The surface to keep in mind is a patch of helices, with a stretch of loop along its edge, on enhancer of rudimentary homolog. It mixes hydrophobic and charged side chains, and our binder, a nanobody, covers it with all three CDR loops.

Here is the target: MSHTILLVQPTKRPEGRTYADYESVNECMEGVCKMYEEHLKRMNPNSPSITYDISQLFDFVDDLADLSCLVYRADTQTYQPYNKDWIKEKIYVLLRRQAQQAGK

And here is the starting nanobody: QVQLQESGGGLVQPGGSLRLSCAASGSTFRYSEMGWYRQTPGNQRELVATINMFGVTEYADSLKGRFTISRENAENTVYLQMNSLKPEDTAIYYCKYELLLIGREDIRYWGQGTQVTVSS

Modelled complex:
Amino acid sequence: MSHTILLVQPTKRPEGRTYADYESVNECMEGVCKMYEEHLKRMNPNSPSITYDISQLFDFVDDLADLSCLVYRADTQTYQPYNKDWIKEKIYVLLRRQAQQAGK
Amino acid sequence: QVQLQESGGGLVQPGGSLRLSCAASGSTFRYSEMGWYRQTPGNQRELVATINMFGVTEYADSLKGRFTISRENAENTVYLQMNSLKPEDTAIYYCKYELLLIGREDIRYWGQGTQVTVSS
């Protein structure tokens, strides 16, 4: 379990910067997916369920002005920064694993 | 819908090389996981190699070092370079396209297959 701080800038406006923290990298990656899912709920409020493909999620992430995270390293007692590309790769690994466990 | 067109199969002597290509239609290729599988009569399709959208590859253990998968996103094409071919490599080779979906089953398409025959 690695405490993870997600840093989000939705638009070019720095006033919109926000953060969230999570108890693990995987929970952080799920948090990014939830961010997109809330976006979809606002765009499609009458849909009974949420379905999307990886291209839609990653286009949404790419449209964020900035996205990064800080991952705690117990061995060095420091936070390691990771960029948007690293986050996209970790999301992919997580979602692929979840799909395999569900028998997709 | 994504359509897949394999090419590059044929007859080759043992020790020879072939390069398979699979061209995909559509705008989602760069997000896909692409793969090569092969099948001999009476057997299930077996994994040869995969490459995900980040360029991360996986190979069947028995083929490591002889076969190389690569992708060219600008051409919507995945390749399989096959070197040091053996008669045991004779099979129909299939291209697979897979797009990860959340909330339902992944989208999967298969090509029609291309025959590779390694024989003297």

Numbering runs sequentially along each chain and follows no antibody scheme. The structures and binding effects you will meet are all computed, and only experiments could confirm them.

At the start, the binder's CDR1 reaches target D59, Y92 and R96, while F54 in its CDR2 rests among target F58, K88, E89 and Y92. CDR3 runs alongside the target, with binder L100 and I102 making backbone hydrogen bonds to target I54 and Y52. Every mutant is built from the best design so far, the incumbent, and compared with it. Swaps are always in the binder.

We begin with T to K at position 28, F to K at position 54 and R to Q at position 108. The modelled interaction gets much weaker. No reliable placement emerges, so we have no new contacts to read. Trading a well-surrounded aromatic ring for a charge near target K88 is a plausible cause, but the other swaps may contribute.

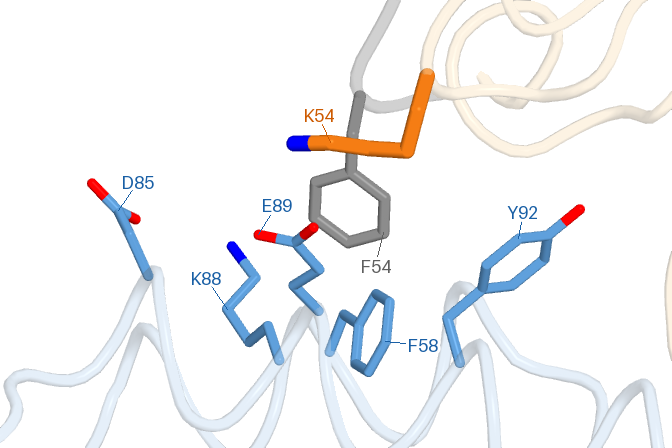
F to K at binder position 54 near target F58, K88, E89 and Y92, with the old side chain gray, the new one orange and target residues blue. Here and below, any dashes link polar atoms that lie close in one sampled model; the description keeps to bonds found in a majority of the models.

Next come V to P at position 56, L to V at position 99 and G to L at position 103. This mutant is predicted to bind far more weakly, and its position on the target is uncertain. Binder L99 had leaned on target D53 and I54, which valine may struggle to reach. Adding proline and removing glycine could also distort the loops.

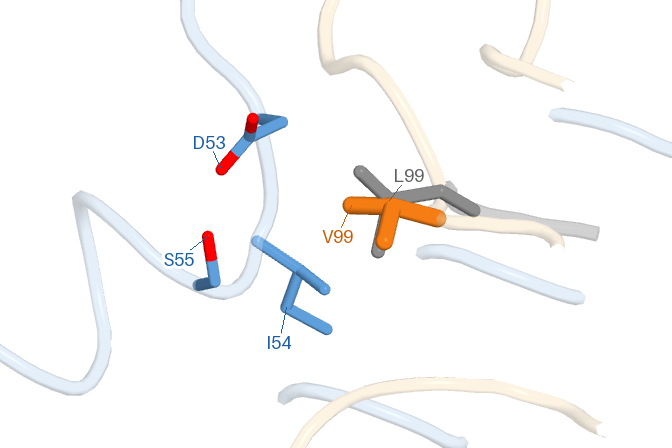
L to V at binder position 99, with target D53, I54 and S55.

Now take L to I at position 99 and L to R at position 101. Together they are computed to be favorable, and we have a new incumbent. Both residues touch target D53, and arginine's positive charge may suit that acidic neighbor, although no salt bridge appears. Binder M53 also gains target Y92. Yet binder I99 gives up target I54, and several hydrogen bonds to target K104 vanish, so the contacts explain the gain only partly.

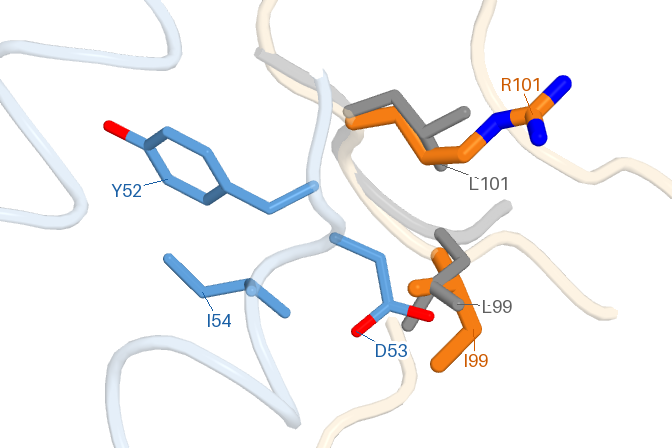
L to I at binder position 99 and L to R at position 101, with target Y52, D53 and I54.

With E to P at position 33 and N to T at position 52, the modelled interaction weakens sharply. Both new residues touch target Y92, but the glutamate's hydrogen bond to it and salt bridge to target R96 are gone. Binder M53 also leaves target F58, and binder L100 leaves target R96, which suggests a disturbance spreading across the loops.

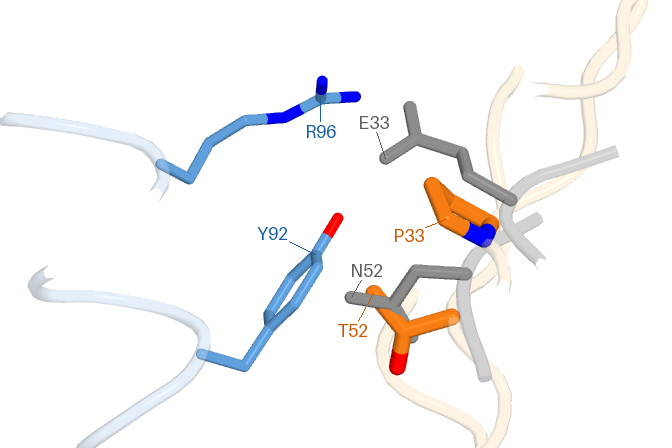
E to P at binder position 33 and N to T at position 52, with target Y92 and R96.

What about F to Y at position 54 and D to T at position 106? The pair is expected to hurt. Tyrosine hydrogen-bonds to the backbone of target E89 but loses target F58 and K88, perhaps because the ring shifts to satisfy its hydroxyl. Neutral threonine cannot keep the aspartate's salt bridge to target R96. Either could be responsible.

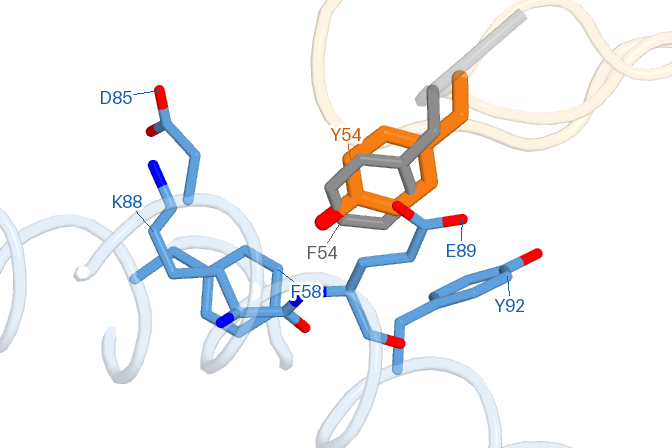
F to Y at binder position 54, with target F58, D85, K88, E89 and Y92.

Consider Y to H at position 31, L to A at position 100 and G to H at position 103. These are computed to be strongly unfavorable. Alanine keeps its hold on target I54, but is too short to reach target Y92, L95 and R96 as leucine did. Binder H31 trades a hydrogen bond to target D59 for one to S55, and binder H103 bonds to target E37. Those new bonds probably cannot repay the lost hydrophobic burial.

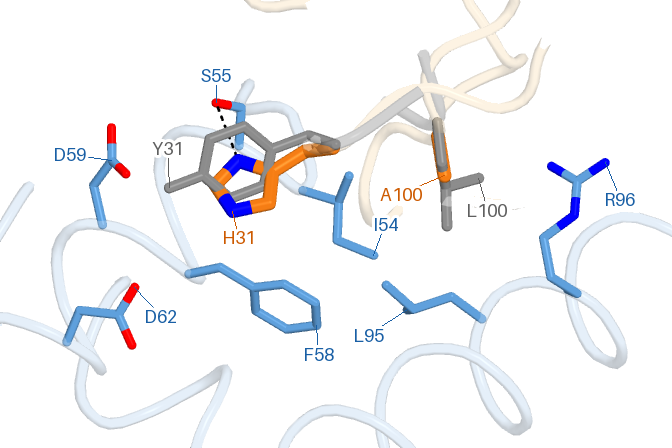
Y to H at binder position 31 and L to A at position 100, with target I54, S55, F58, D59, Y92's neighbors L95 and R96, and D62.

Another mutant carries R to Y at position 30 and L to Y at position 100. Predicted binding is much weaker. Position 30 loses its salt bridge to target D59. Binder Y100 keeps the backbone bond, but its ring leaves target I54 and L95, reaching A99 and hydrogen-bonding to R96. Binder D106 loses its salt bridge to that same arginine. The ring may simply fit poorly where leucine sat.

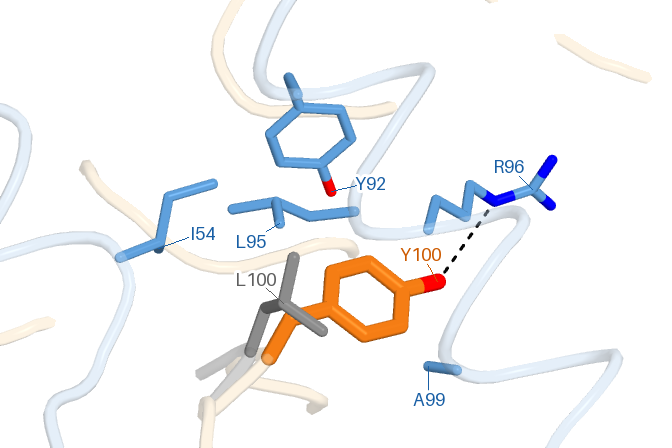
L to Y at binder position 100, with target I54, Y92, L95, R96 and A99.

We turn to F to L at position 54 and L to I at position 100. The modelled interaction is essentially unchanged, and the incumbent stays. Isoleucine reproduces leucine's contacts at 100. Binder L54 holds target E89 and Y92 while letting go of F58 and K88, so a smaller hydrophobic side chain seems tolerable there. Tyrosine lost the same partners, which suggests that this loss alone does not explain its mutant's result.

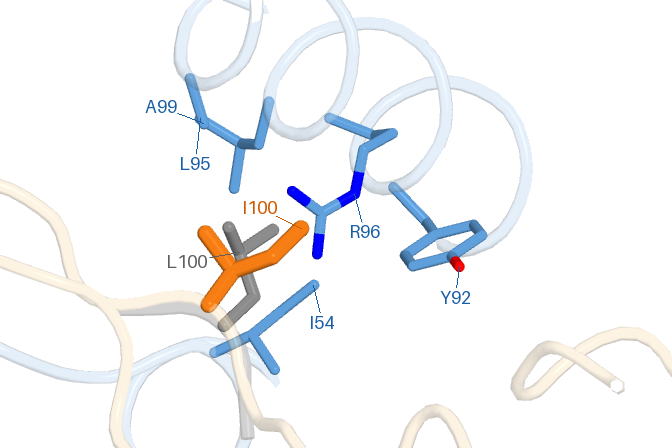
L to I at binder position 100, with target I54, Y92, L95, R96 and A99.

Then we have I to V at position 102 and D to E at position 106. Predicted binding holds about level, so neither is kept. Valine preserves the backbone bond to target Y52 and the side-chain contacts with Y52 and L95. Glutamate loses the salt bridge to target R96 and only grazes A99, so that bridge appears dispensable here.

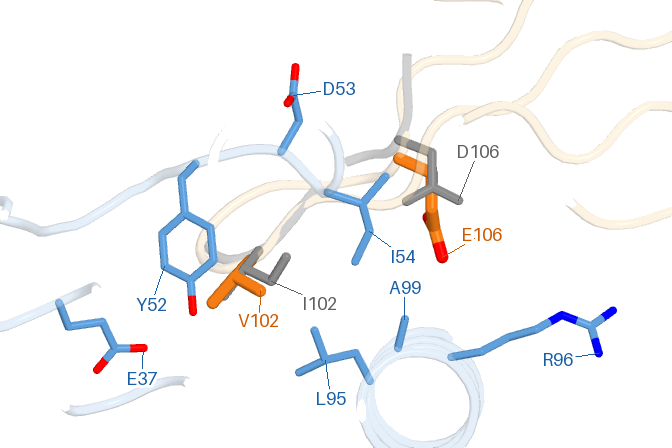
I to V at binder position 102 and D to E at position 106, with target Y52, L95, R96 and A99.

Now E to D at position 98 joins I to F at position 99. This mutant is predicted to bind more tightly and becomes the incumbent. In the previous incumbent the glutamate only brushed target R96, whereas the shorter aspartate forms a salt bridge. Phenylalanine spans target D53 and I54, and binder I102 now reaches target I54 as well. Better charge placement and fuller hydrophobic cover may both contribute.

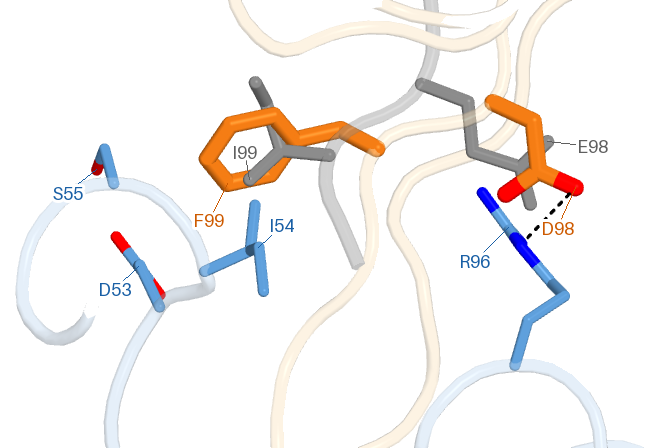
E to D at binder position 98 and I to F at position 99, with target D53, I54, S55 and R96.

Try R to K at position 30 and E to L at position 33. The computed effect is negligible, and the incumbent stands. Binder R30 was by now hardly touching target D59, and lysine finds no lasting partner. Leucine surrenders the hydrogen bond to target Y92 and the salt bridge to R96, but lies against that arginine instead. Remember that an arginine's carbon stem offers nonpolar surface too.

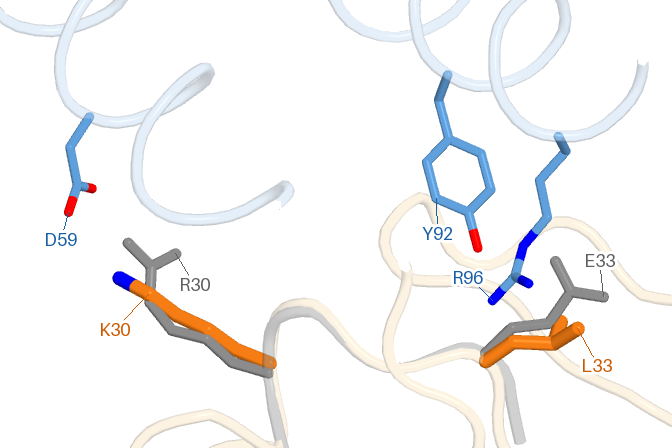
R to K at binder position 30 and E to L at position 33, with target D59, Y92 and R96.

Next are I to W at position 102 and G to F at position 103. They are expected to hurt badly, and the complex can no longer be placed with confidence. Binder I102 had fitted against target Y52, I54 and L95, with the glycine skimming target I50 and T51. Two large rings probably crowd this stretch of backbone pairing.

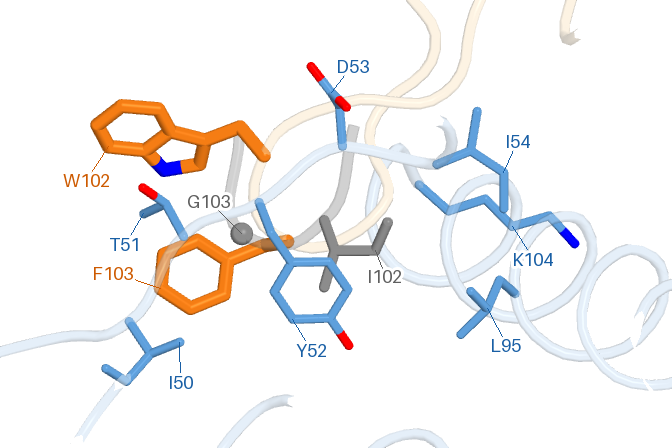
I to W at binder position 102 and G to F at position 103, with target I50, T51, Y52, I54 and L95.

Here we combine S to P at position 32, E to L at position 33 and R to A at position 104. The modelled interaction gets stronger, and all three pass into the new incumbent. Leucine again lies against target R96, but now the backbones of binder L33 and Y31 both hydrogen-bond to target Y92. Binder V56 gains target E89, while alanine drops target T51 and keeps a backbone bond to target K104. There are losses too, including binder Y31's bond to target D59. Since L33 brought no gain alongside K30, proline may be shaping CDR1 favorably, though we cannot separate it from the alanine.

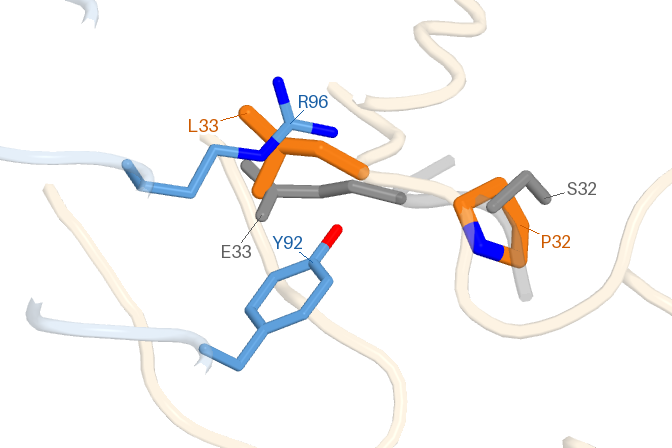
S to P at binder position 32 and E to L at position 33, with target Y92 and R96.

For V to I at position 56 and F to I at position 99, the prediction is weaker binding. Binder I56 keeps target E89 but loses V93, and binder I99 again touches target D53 without I54. The CDR1 backbone bonds to target Y92 also disappear. This fits a preference for phenylalanine at 99, without isolating it.

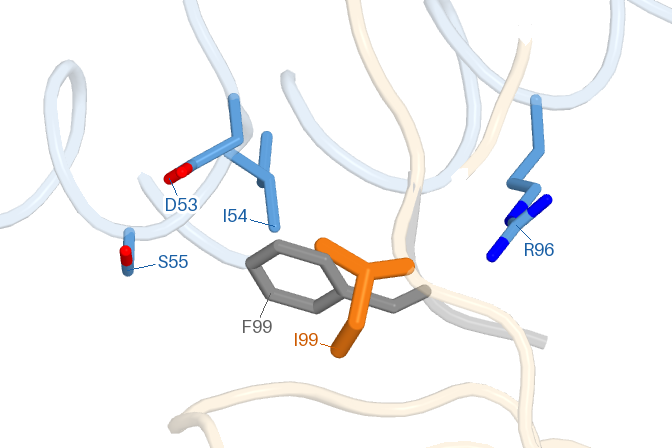
F to I at binder position 99, with target D53, I54, S55 and R96.

Take L to N at position 33 and D to Y at position 106. The combination is computed to be very unfavorable. Asparagine keeps leucine's contacts, although it is more polar. Tyrosine rests on target A99, giving up salt bridges to target R96 and K104, and binder D98 loses part of its grip on R96. Since the earlier glutamate mutant shed a bridge without a predicted cost, losing the negative charge or adding bulk may matter more.

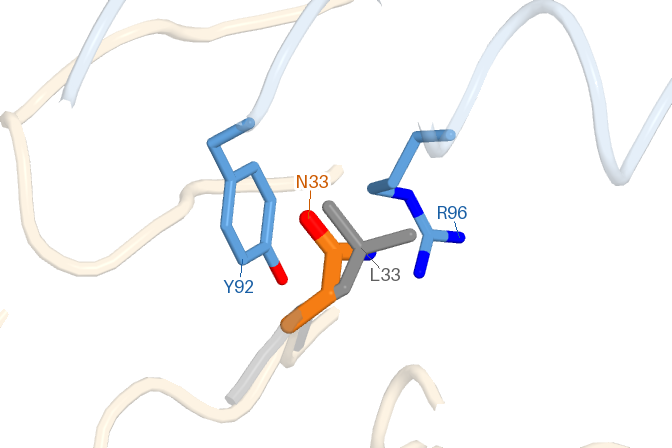
L to N at binder position 33, with target Y92 and R96.

Now look at L to M at position 100, R to Y at position 101 and A to I at position 104. The modelled interaction becomes far weaker. Methionine keeps leucine's partners and adds target Y92, so its contacts do not explain the drop. Tyrosine still touches target D53, but without a complementary charge. Positions 101 and 104 both lose backbone bonds to target K104, and binder D98 loosens on target R96, hinting that CDR3 has shifted.

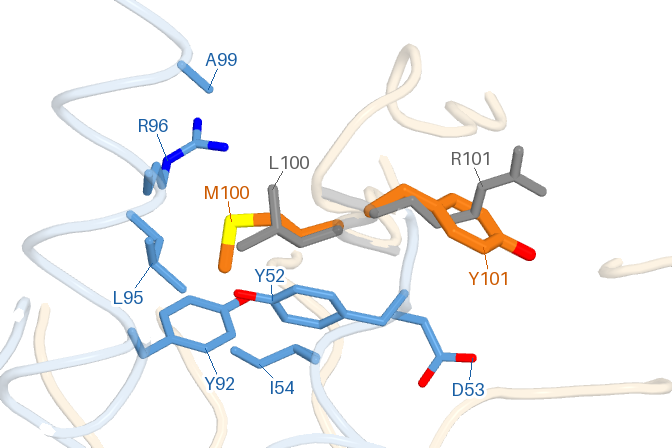
L to M at binder position 100 and R to Y at position 101, with target Y52, D53, I54, Y92, L95 and R96.

The best design overall is therefore the incumbent carrying P32, L33, D98, F99, R101 and A104. It is predicted to bind far more tightly than the start, and its modelled interface is confident.

Its sequence is: QVQLQESGGGLVQPGGSLRLSCAASGSTFRYPLMGWYRQTPGNQRELVATINMFGVTEYADSLKGRFTISRENAENTVYLQMNSLKPEDTAIYYCKYDFLRIGAEDIRYWGQGTQVTVSS

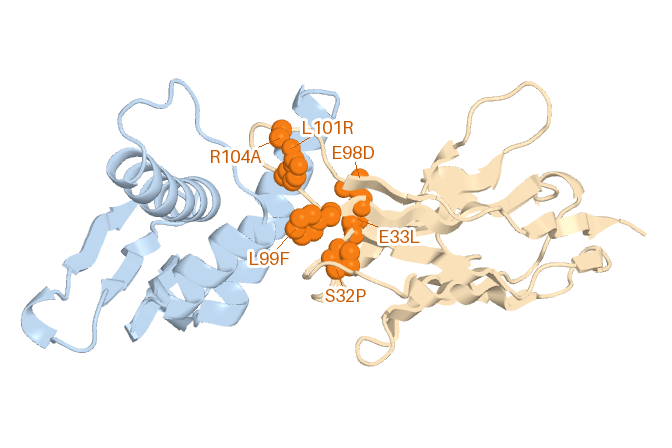
The whole final complex, with the target pale blue, the binder pale orange and side chains that differ from the start as orange spheres.

So what does this target want? Because the swaps came in groups, each preference is an inference. The predictions favor a CDR3 whose backbone pairs with target Y52 and I54, with medium aliphatic side chains on it: leucine or isoleucine at binder position 100, and isoleucine or valine at 102. Beside them, they favor phenylalanine at 99 over target D53 and I54, arginine at 101 near target D53, and small residues at 103 and 104.

Around target R96, they favor aspartate at binder position 98 and an acidic residue at 106. Around target Y92, they favor proline and leucine at binder positions 32 and 33, with phenylalanine or leucine at 54. What they suggest avoiding is a charged or polar side chain at 54, proline at 33, alanine or tyrosine at 100, and bulky residues at 102 and 103.